# Mutating a nanobody against the ribonuclease P/MRP 14 subunit

The target is the ribonuclease P/MRP 14 subunit from Percomorphaceae: MKPADQKDESPVYQRVVLKNASPYHYMKVCLVLENESTRLSAVELKQFIITGLKSLYGEVGAALNFDVLKYDADTLTAFLRVYSRGLVKLWSSLTLLGSYQNQACAFRVLQVSPFLLALTGNSRELQ

The starting binder is this nanobody, numbered sequentially: QVQLQESGGGLVQAGGSLRLSCAASAAISSFYNLGWYRQAPGKERAAAAAAIGPDLTVAADSVKGRFTISRDNAKNTVYLQMNSLKPEDTAVYYCAAGGNDYRSRRYWGQGTQVTVSS

Modelled complex:
Amino acid sequence: MKPADQKDESPVYQRVVLKNASPYHYMKVCLVLENESTRLSAVELKQFIITGLKSLYGEVGAALNFDVLKYDADTLTAFLRVYSRGLVKLWSSLTLLGSYQNQACAFRVLQVSPFLLALTGNSRELQ
Amino acid sequence: QVQLQESGGGLVQAGGSLRLSCAASAAISSFYNLGWYRQAPGKERAAAAAAIGPDLTVAADSVKGRFTISRDNAKNTVYLQMNSLKPEDTAVYYCAAGGNDYRSRRYWGQGTQVTVSS
Repeated sequence: MKPADQKDESPVYQRVVLKNASPYHYMKVCLVLENESTRLSAVELKQFIITGLKSLYGEVGAALNFDVLKYDADTLTAFLRVYSRGLVKLWSSLTLLGSYQNQACAFRVLQVSPFLLALTGNSRELQ
Repeated sequence: QVQLQESGGGLVQAGGSLRLSCAASAAISSFYNLGWYRQAPGKERAAAAAAIGPDLTVAADSVKGRFTISRDNAKNTVYLQMNSLKPEDTAVYYCAAGGNDYRSRRYWGQGTQVTVSS
């Protein structure tokens, strides 16, 4: 005979479904370049990502809305926001980029979450 | 040094199908990214389809539903199945393999020509 507590597990499934309905996903990414002294402004970083989107998905990809919420130019670390339906396009474009101004590079996707604060563990990184 | 060799290109009528193969000199299971890129005359090389890690495949919107990337680890071969071909699919197709880190070099084949006649 199972205890009556087994019925309480249904609310857990409902909460998970509600979380998965988030309109946005957030990504913490780091650009790693062969030349470690190379720096990009936030504008240059966004344009570079757009070239990857355009290369894979054409003008529709170039029009994909995403935001650079925070960017540390010394560590080349960025927090990106994108509509959830655009996440795979953004992620794949970041992954397939491999060259910046004729030098080898890679984006490391460090975290992905529908909740921005889950990426930082510390809200001060957002300031 | 990894060598990639494409095969299976050629002339095909619009609406037809081709299967491209890419034989690798090293185990393809060791690469995070496997992909097919194409370059049409006068255009930049662009990704057509890719396998990113073990579970994700993507295709460019221009070929979505028509092109499928796959792999056979036992044969060290990556495939591109191209269906419902259109004249605008005419291009040199390149196989690429690499990691997600700049230190994991991206390797390219020499390309195979696909020509789709109307």

All structures here are computed, and every outcome is an assessment of a predicted interface rather than a measurement.

## I52->M/V58->S

Q: What happens when binder CDR2 trades two branched side chains for methionine and serine?

A: I52->M/V58->S scores far below the starting design, which remains the template. Binder I52 originally rests against target helix residues S92, T95 and L96, and binder V58 against target S92. The mutant cannot be placed reliably on the target. Compact nonpolar side chains may suit this helix better, but either mutation could be responsible.

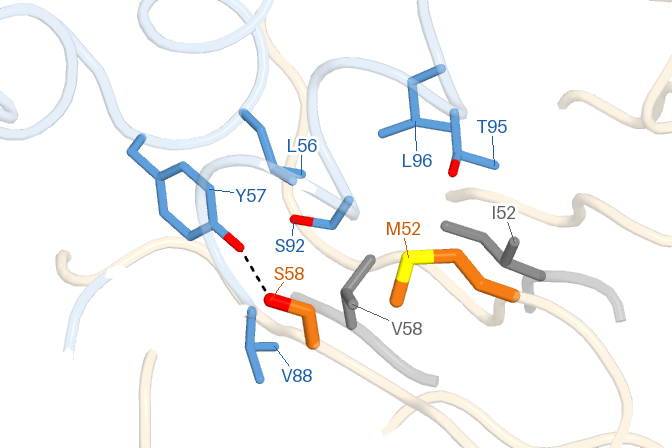
I52->M/V58->S near target S92, T95 and L96, with old side chains gray, new ones orange and target residues blue. Here and below, any dashes link polar atoms that lie close in one sampled model; the text goes by what most predictions agree on, which may be fewer bonds.

## L56->G/Y102->F

Q: How does the binder fare without a CDR2 leucine side chain and a CDR3 hydroxyl?

A: L56->G/Y102->F is predicted to bind more weakly and is set aside. In the template, binder L56 lies against target V88, while binder Y102 has no consistent partner. Glycine removes that nonpolar contact and adds flexibility, a plausible cost, though the mutant's placement is too uncertain to confirm it.

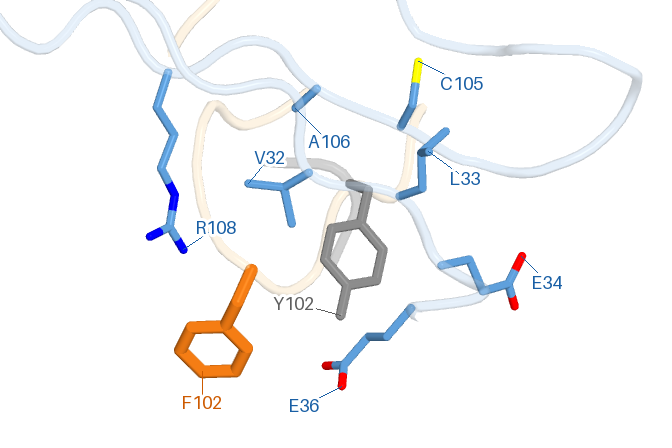
Y102->F, overlaid on the template's pose, with target V32, A106 and R108.

## R103->Q

Q: Does it matter if a charged arginine in binder CDR3 becomes a neutral glutamine?

A: R103->Q is predicted to boost binding greatly, and this mutant becomes the template. Neither side chain holds a lasting contact with the target, so local contacts do not explain the gain. Elsewhere, binder framework residue E44 now meets target N102, and binder D61 gains a backbone hydrogen bond with target S55 and contact with target G58. The effect appears to be indirect.

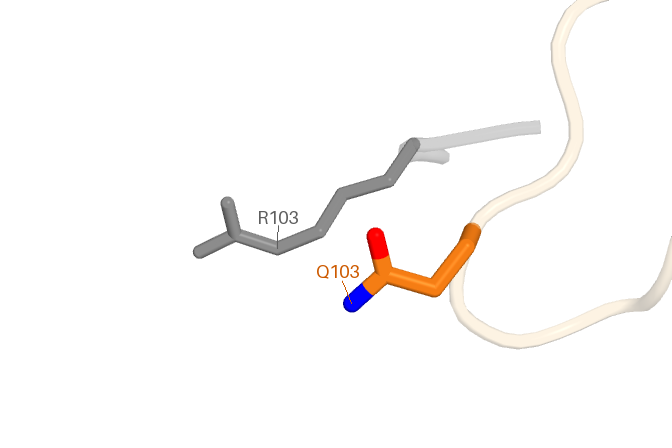
R103->Q, with the earlier binder overlaid on the new pose and no target residue near enough to draw.

## G99->L/S104->G

Q: What if binder CDR3 loses one glycine and gains another?

A: G99->L/S104->G scores above the template, and both mutations are carried forward. Binder position 99 has no regular partner before or after. Binder S104 has a backbone hydrogen bond to target R108, whereas G104 only grazes target strand residues A106, F107 and R108. Meanwhile, binder D101 gains a hydrogen bond to target T95 and packing against target T95 and V109. Moving the glycine may let the loop settle differently, though neither mutation is tested alone.

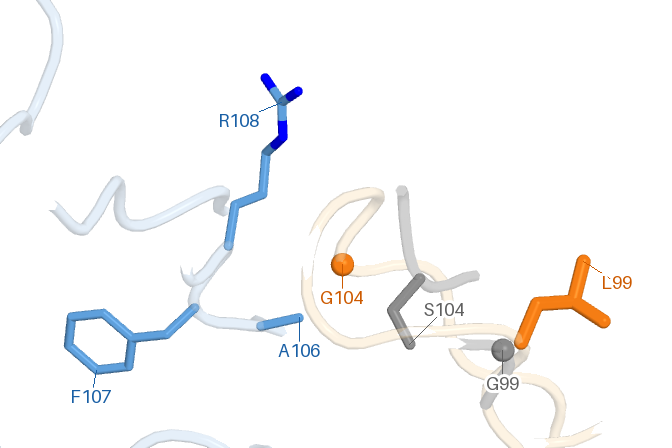
G99->L/S104->G near target A106, F107 and R108, with the earlier binder overlaid on the new pose.

## G104->R

Q: What does arginine do in place of that new CDR3 glycine?

A: G104->R is predicted to diminish binding sharply, so glycine stays. The arginine only brushes target V32, A106 and R108. Hydrogen bonds disappear between binder D61 and target S55, and between binder D101 and target W91 and T95. A bulky positive side chain near target R108 may displace the loop, or the loop may need glycine's flexibility.

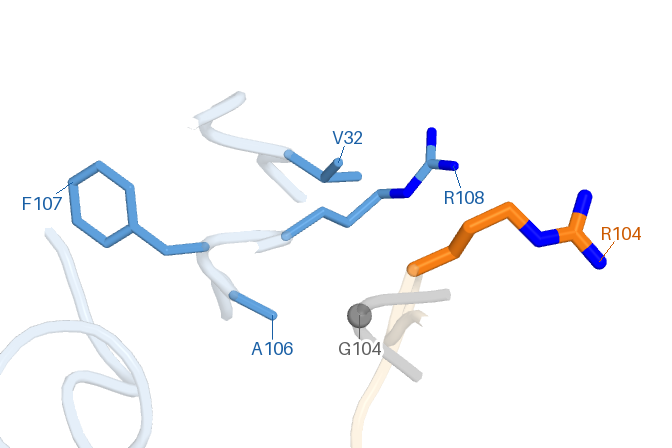
G104->R beside target V32, A106, F107 and R108.

## N33->A

Q: What follows from shortening an asparagine in binder CDR1 to alanine?

A: N33->A scores far below the template and is not kept. Both side chains make only slight contact with target T95, but binder D101 loses its hydrogen bonds to target W91 and T95, along with its packing on T95. In this template, the asparagine may help position CDR3.

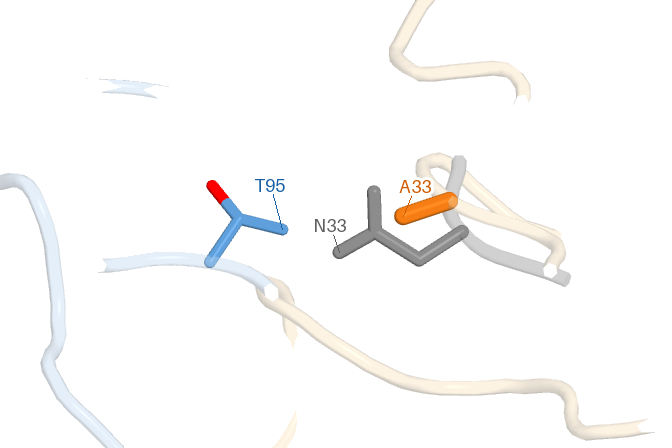
N33->A next to target T95.

## A59->M/Q103->Y

Q: How do larger side chains in binder CDR2 and CDR3 affect the prediction?

A: Predicted binding is much weaker with A59->M/Q103->Y, and the template stands. Binder M59, like the alanine, scarcely reaches target L56. Binder Y103 skims target V32 and A106 as well as R108, which the glutamine already brushes. Binder V58 and A60 gain packing against target leucines, but binder E44 loses its hydrogen bonds to target S99 and N102. The extra nonpolar contact apparently does not compensate.

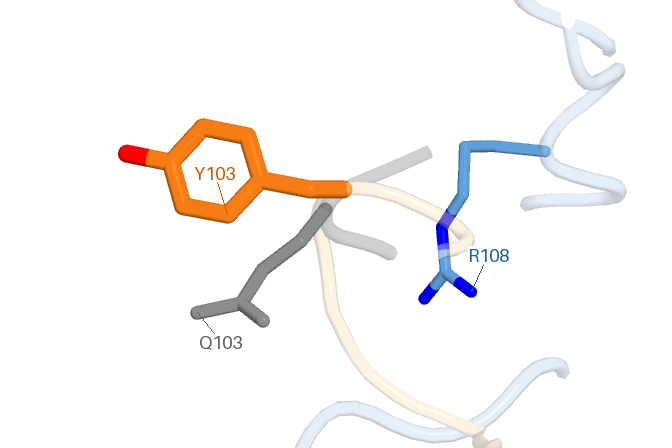
Q103->Y near target R108.

## I52->T/D101->I

Q: What if binder CDR2 becomes more polar while CDR3 exchanges an acid for a nonpolar residue?

A: I52->T/D101->I scores far below the template and is dropped. In the template, binder D101 hydrogen bonds to target W91 and T95 and pairs its backbone with target V109. Isoleucine cannot make side-chain hydrogen bonds, and threonine at binder position 52 offers the target helix less nonpolar surface. Either could matter, but the mutant has no dependable pose to inspect.

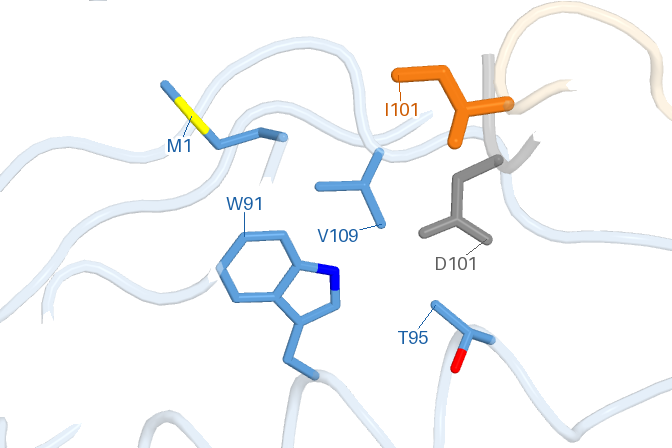
D101->I among target W91, T95 and V109.

## L56->P/Y102->S

Q: How does the binder respond to proline in CDR2 and serine in CDR3?

A: L56->P/Y102->S is predicted to bind far more weakly, leaving the template unchanged. There, binder L56 contacts target V88, while binder Y102 leans on target L110 and makes a backbone hydrogen bond to target R108. Proline restricts the backbone and serine lacks the ring, so both sites may suffer, although the mutant's position is unresolved.

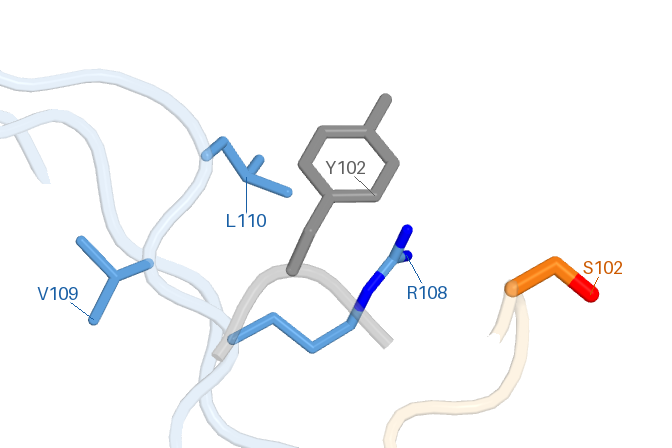
Y102->S, overlaid on the template's pose, with target R108, V109 and L110.

## Y32->S/L56->P

Q: And if the same proline is paired with a serine in binder CDR1?

A: Y32->S/L56->P also scores far below the template and is discarded. Binder position 32 loses its light touch on target W91, and binder position 56 its packing on target V88. Binder D101 also stops packing against target T95. Every mutant replacing binder L56 scores lower, which suggests the leucine matters, but each carries a second mutation.

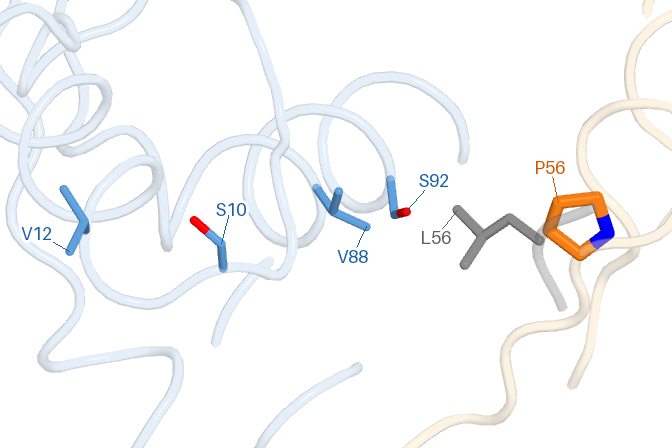
Binder L56->P near target V88 and S92.

## D101->G/Y102->H

Q: What comes of placing glycine and histidine side by side in binder CDR3?

A: D101->G/Y102->H is predicted to diminish binding greatly, and neither mutation is kept. Binder G101 retains none of the aspartate's contacts with target W91, T95 and V109. Binder H102 hydrogen bonds to the backbone of target V109, replacing the tyrosine's contacts with target R108 and L110. Binder R106 also loses its bond to the backbone of target C105. One new bond probably cannot replace this network.

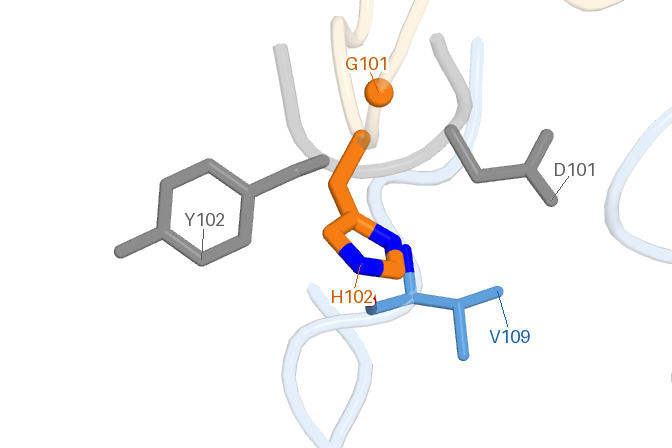
D101->G/Y102->H near target V109, with the earlier binder overlaid on the new pose.

## N33->A/G98->K

Q: What happens when the CDR1 alanine returns alongside a lysine in binder CDR3?

A: N33->A/G98->K is predicted to bind more tightly and becomes the template. Binder A33 still only grazes target T95. Where the glycine has no stable partner, binder K98 lies against target T95 and hydrogen bonds to the backbone of target F107. Lysine suits both jobs, with a long nonpolar stem and a hydrogen-donating tip.

The binder shifts position. Its Y32 gains a hydrogen bond to target W91 and packing on target T95 and V109, while its E44 releases target S99 and Q101. Because N33->A alone scores far lower on the same template, the lysine accounts for the turnaround. Whether it needs the alanine is untested.

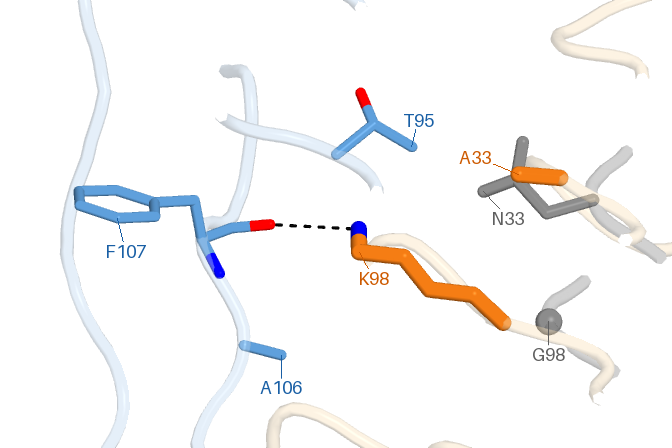
N33->A/G98->K with target T95, A106 and F107.

## Y102->Q

Q: How does glutamine compare with tyrosine at this binder CDR3 position?

A: Y102->Q scores about level with the template, which is retained. Both residues merely brush target V32 and R108. In the shifted pose, the ring seems to contribute little.

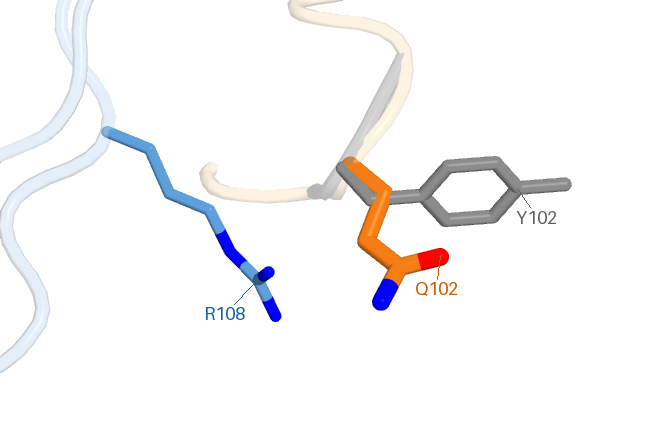
Y102->Q beside target R108.

## Y32->W/D101->E

Q: What do a larger ring in binder CDR1 and a longer acid in CDR3 change?

A: Y32->W/D101->E leaves predicted binding about the same, so the template stays. Binder W32 rests on target W91, giving up the tyrosine's hydrogen bond and its contacts with target T95 and V109. Binder E101 bonds to target W91 and the V109 backbone, whereas D101 now only skims target R108. The pose moves, restoring binder E44's bonds but removing binder K98's packing on target T95. These gains and losses seem to cancel.

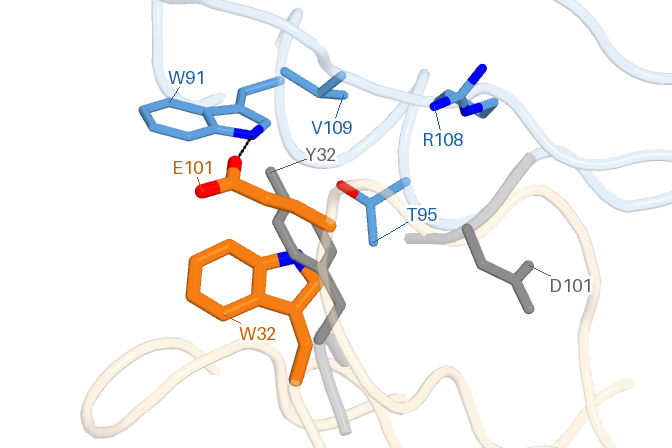
Y32->W/D101->E with target W91, T95, R108 and V109.

## I52->F/Y102->R

Q: What about an aromatic ring in binder CDR2 with a positive charge in CDR3?

A: I52->F/Y102->R makes no clear difference to predicted binding and is not adopted. Binder F52 keeps the isoleucine's contacts with target S92 and T95 and adds target L96, while binder Y32 gains packing on target W91. However, binder R102 sits near the similarly charged target R108. Repulsion may offset the added packing, or both effects may be small.

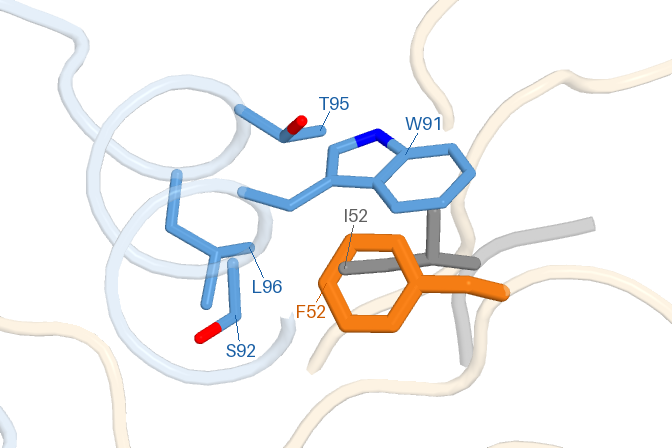
I52->F against target W91, S92, T95 and L96.

## The resulting design

The best design carries N33->A/G98->K/G99->L/R103->Q/S104->G and scores far above the start, with a confidently predicted interface: QVQLQESGGGLVQAGGSLRLSCAASAAISSFYALGWYRQAPGKERAAAAAAIGPDLTVAADSVKGRFTISRDNAKNTVYLQMNSLKPEDTAVYYCAAKLNDYQGRRYWGQGTQVTVSS

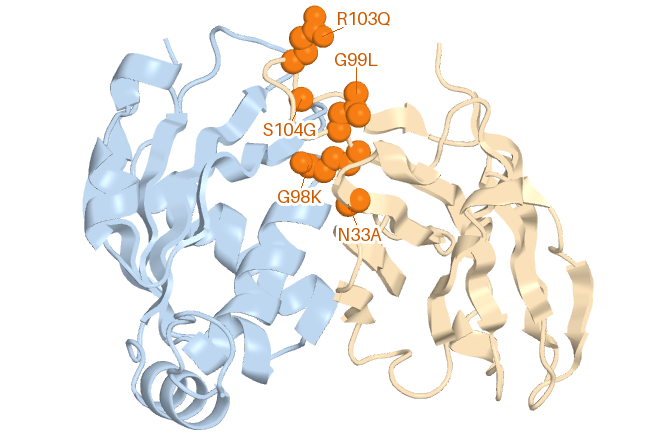
The whole final complex, with the target pale blue, the binder pale orange and side chains that differ from the start as orange spheres.

## What this target wants from a binder

The predictions favor nonpolar side chains against the target's helices. Binder A47 and A50 meet target L96, binder I52 covers target S92 and T95, and binder V58 and L56 meet target S92 and V88, respectively. Binder Y37 both packs against target L96 and bonds to its backbone, while binder A60 and D61 engage target L56 and Y57.

Around target W91, T95 and the F107 to V109 strand, they favor residues that combine packing with hydrogen bonding, here binder Y32, K98 and N100. Binder R106 adds bonds to the backbone of target T95 and L97. Target W91 can take its hydrogen bond partner from either binder Y32 or an acid at binder position 101, depending on the pose.

The predictions also prefer glutamine to arginine at binder position 103 and glycine to arginine at 104, while position 102 appears tolerant in the final pose. They disfavor binder A33 without K98. On the less certain evidence of paired mutations, they also argue against small polar residues at binder positions 52 and 58, glycine or proline at 56, and removing the acid at 101 while it anchors CDR3.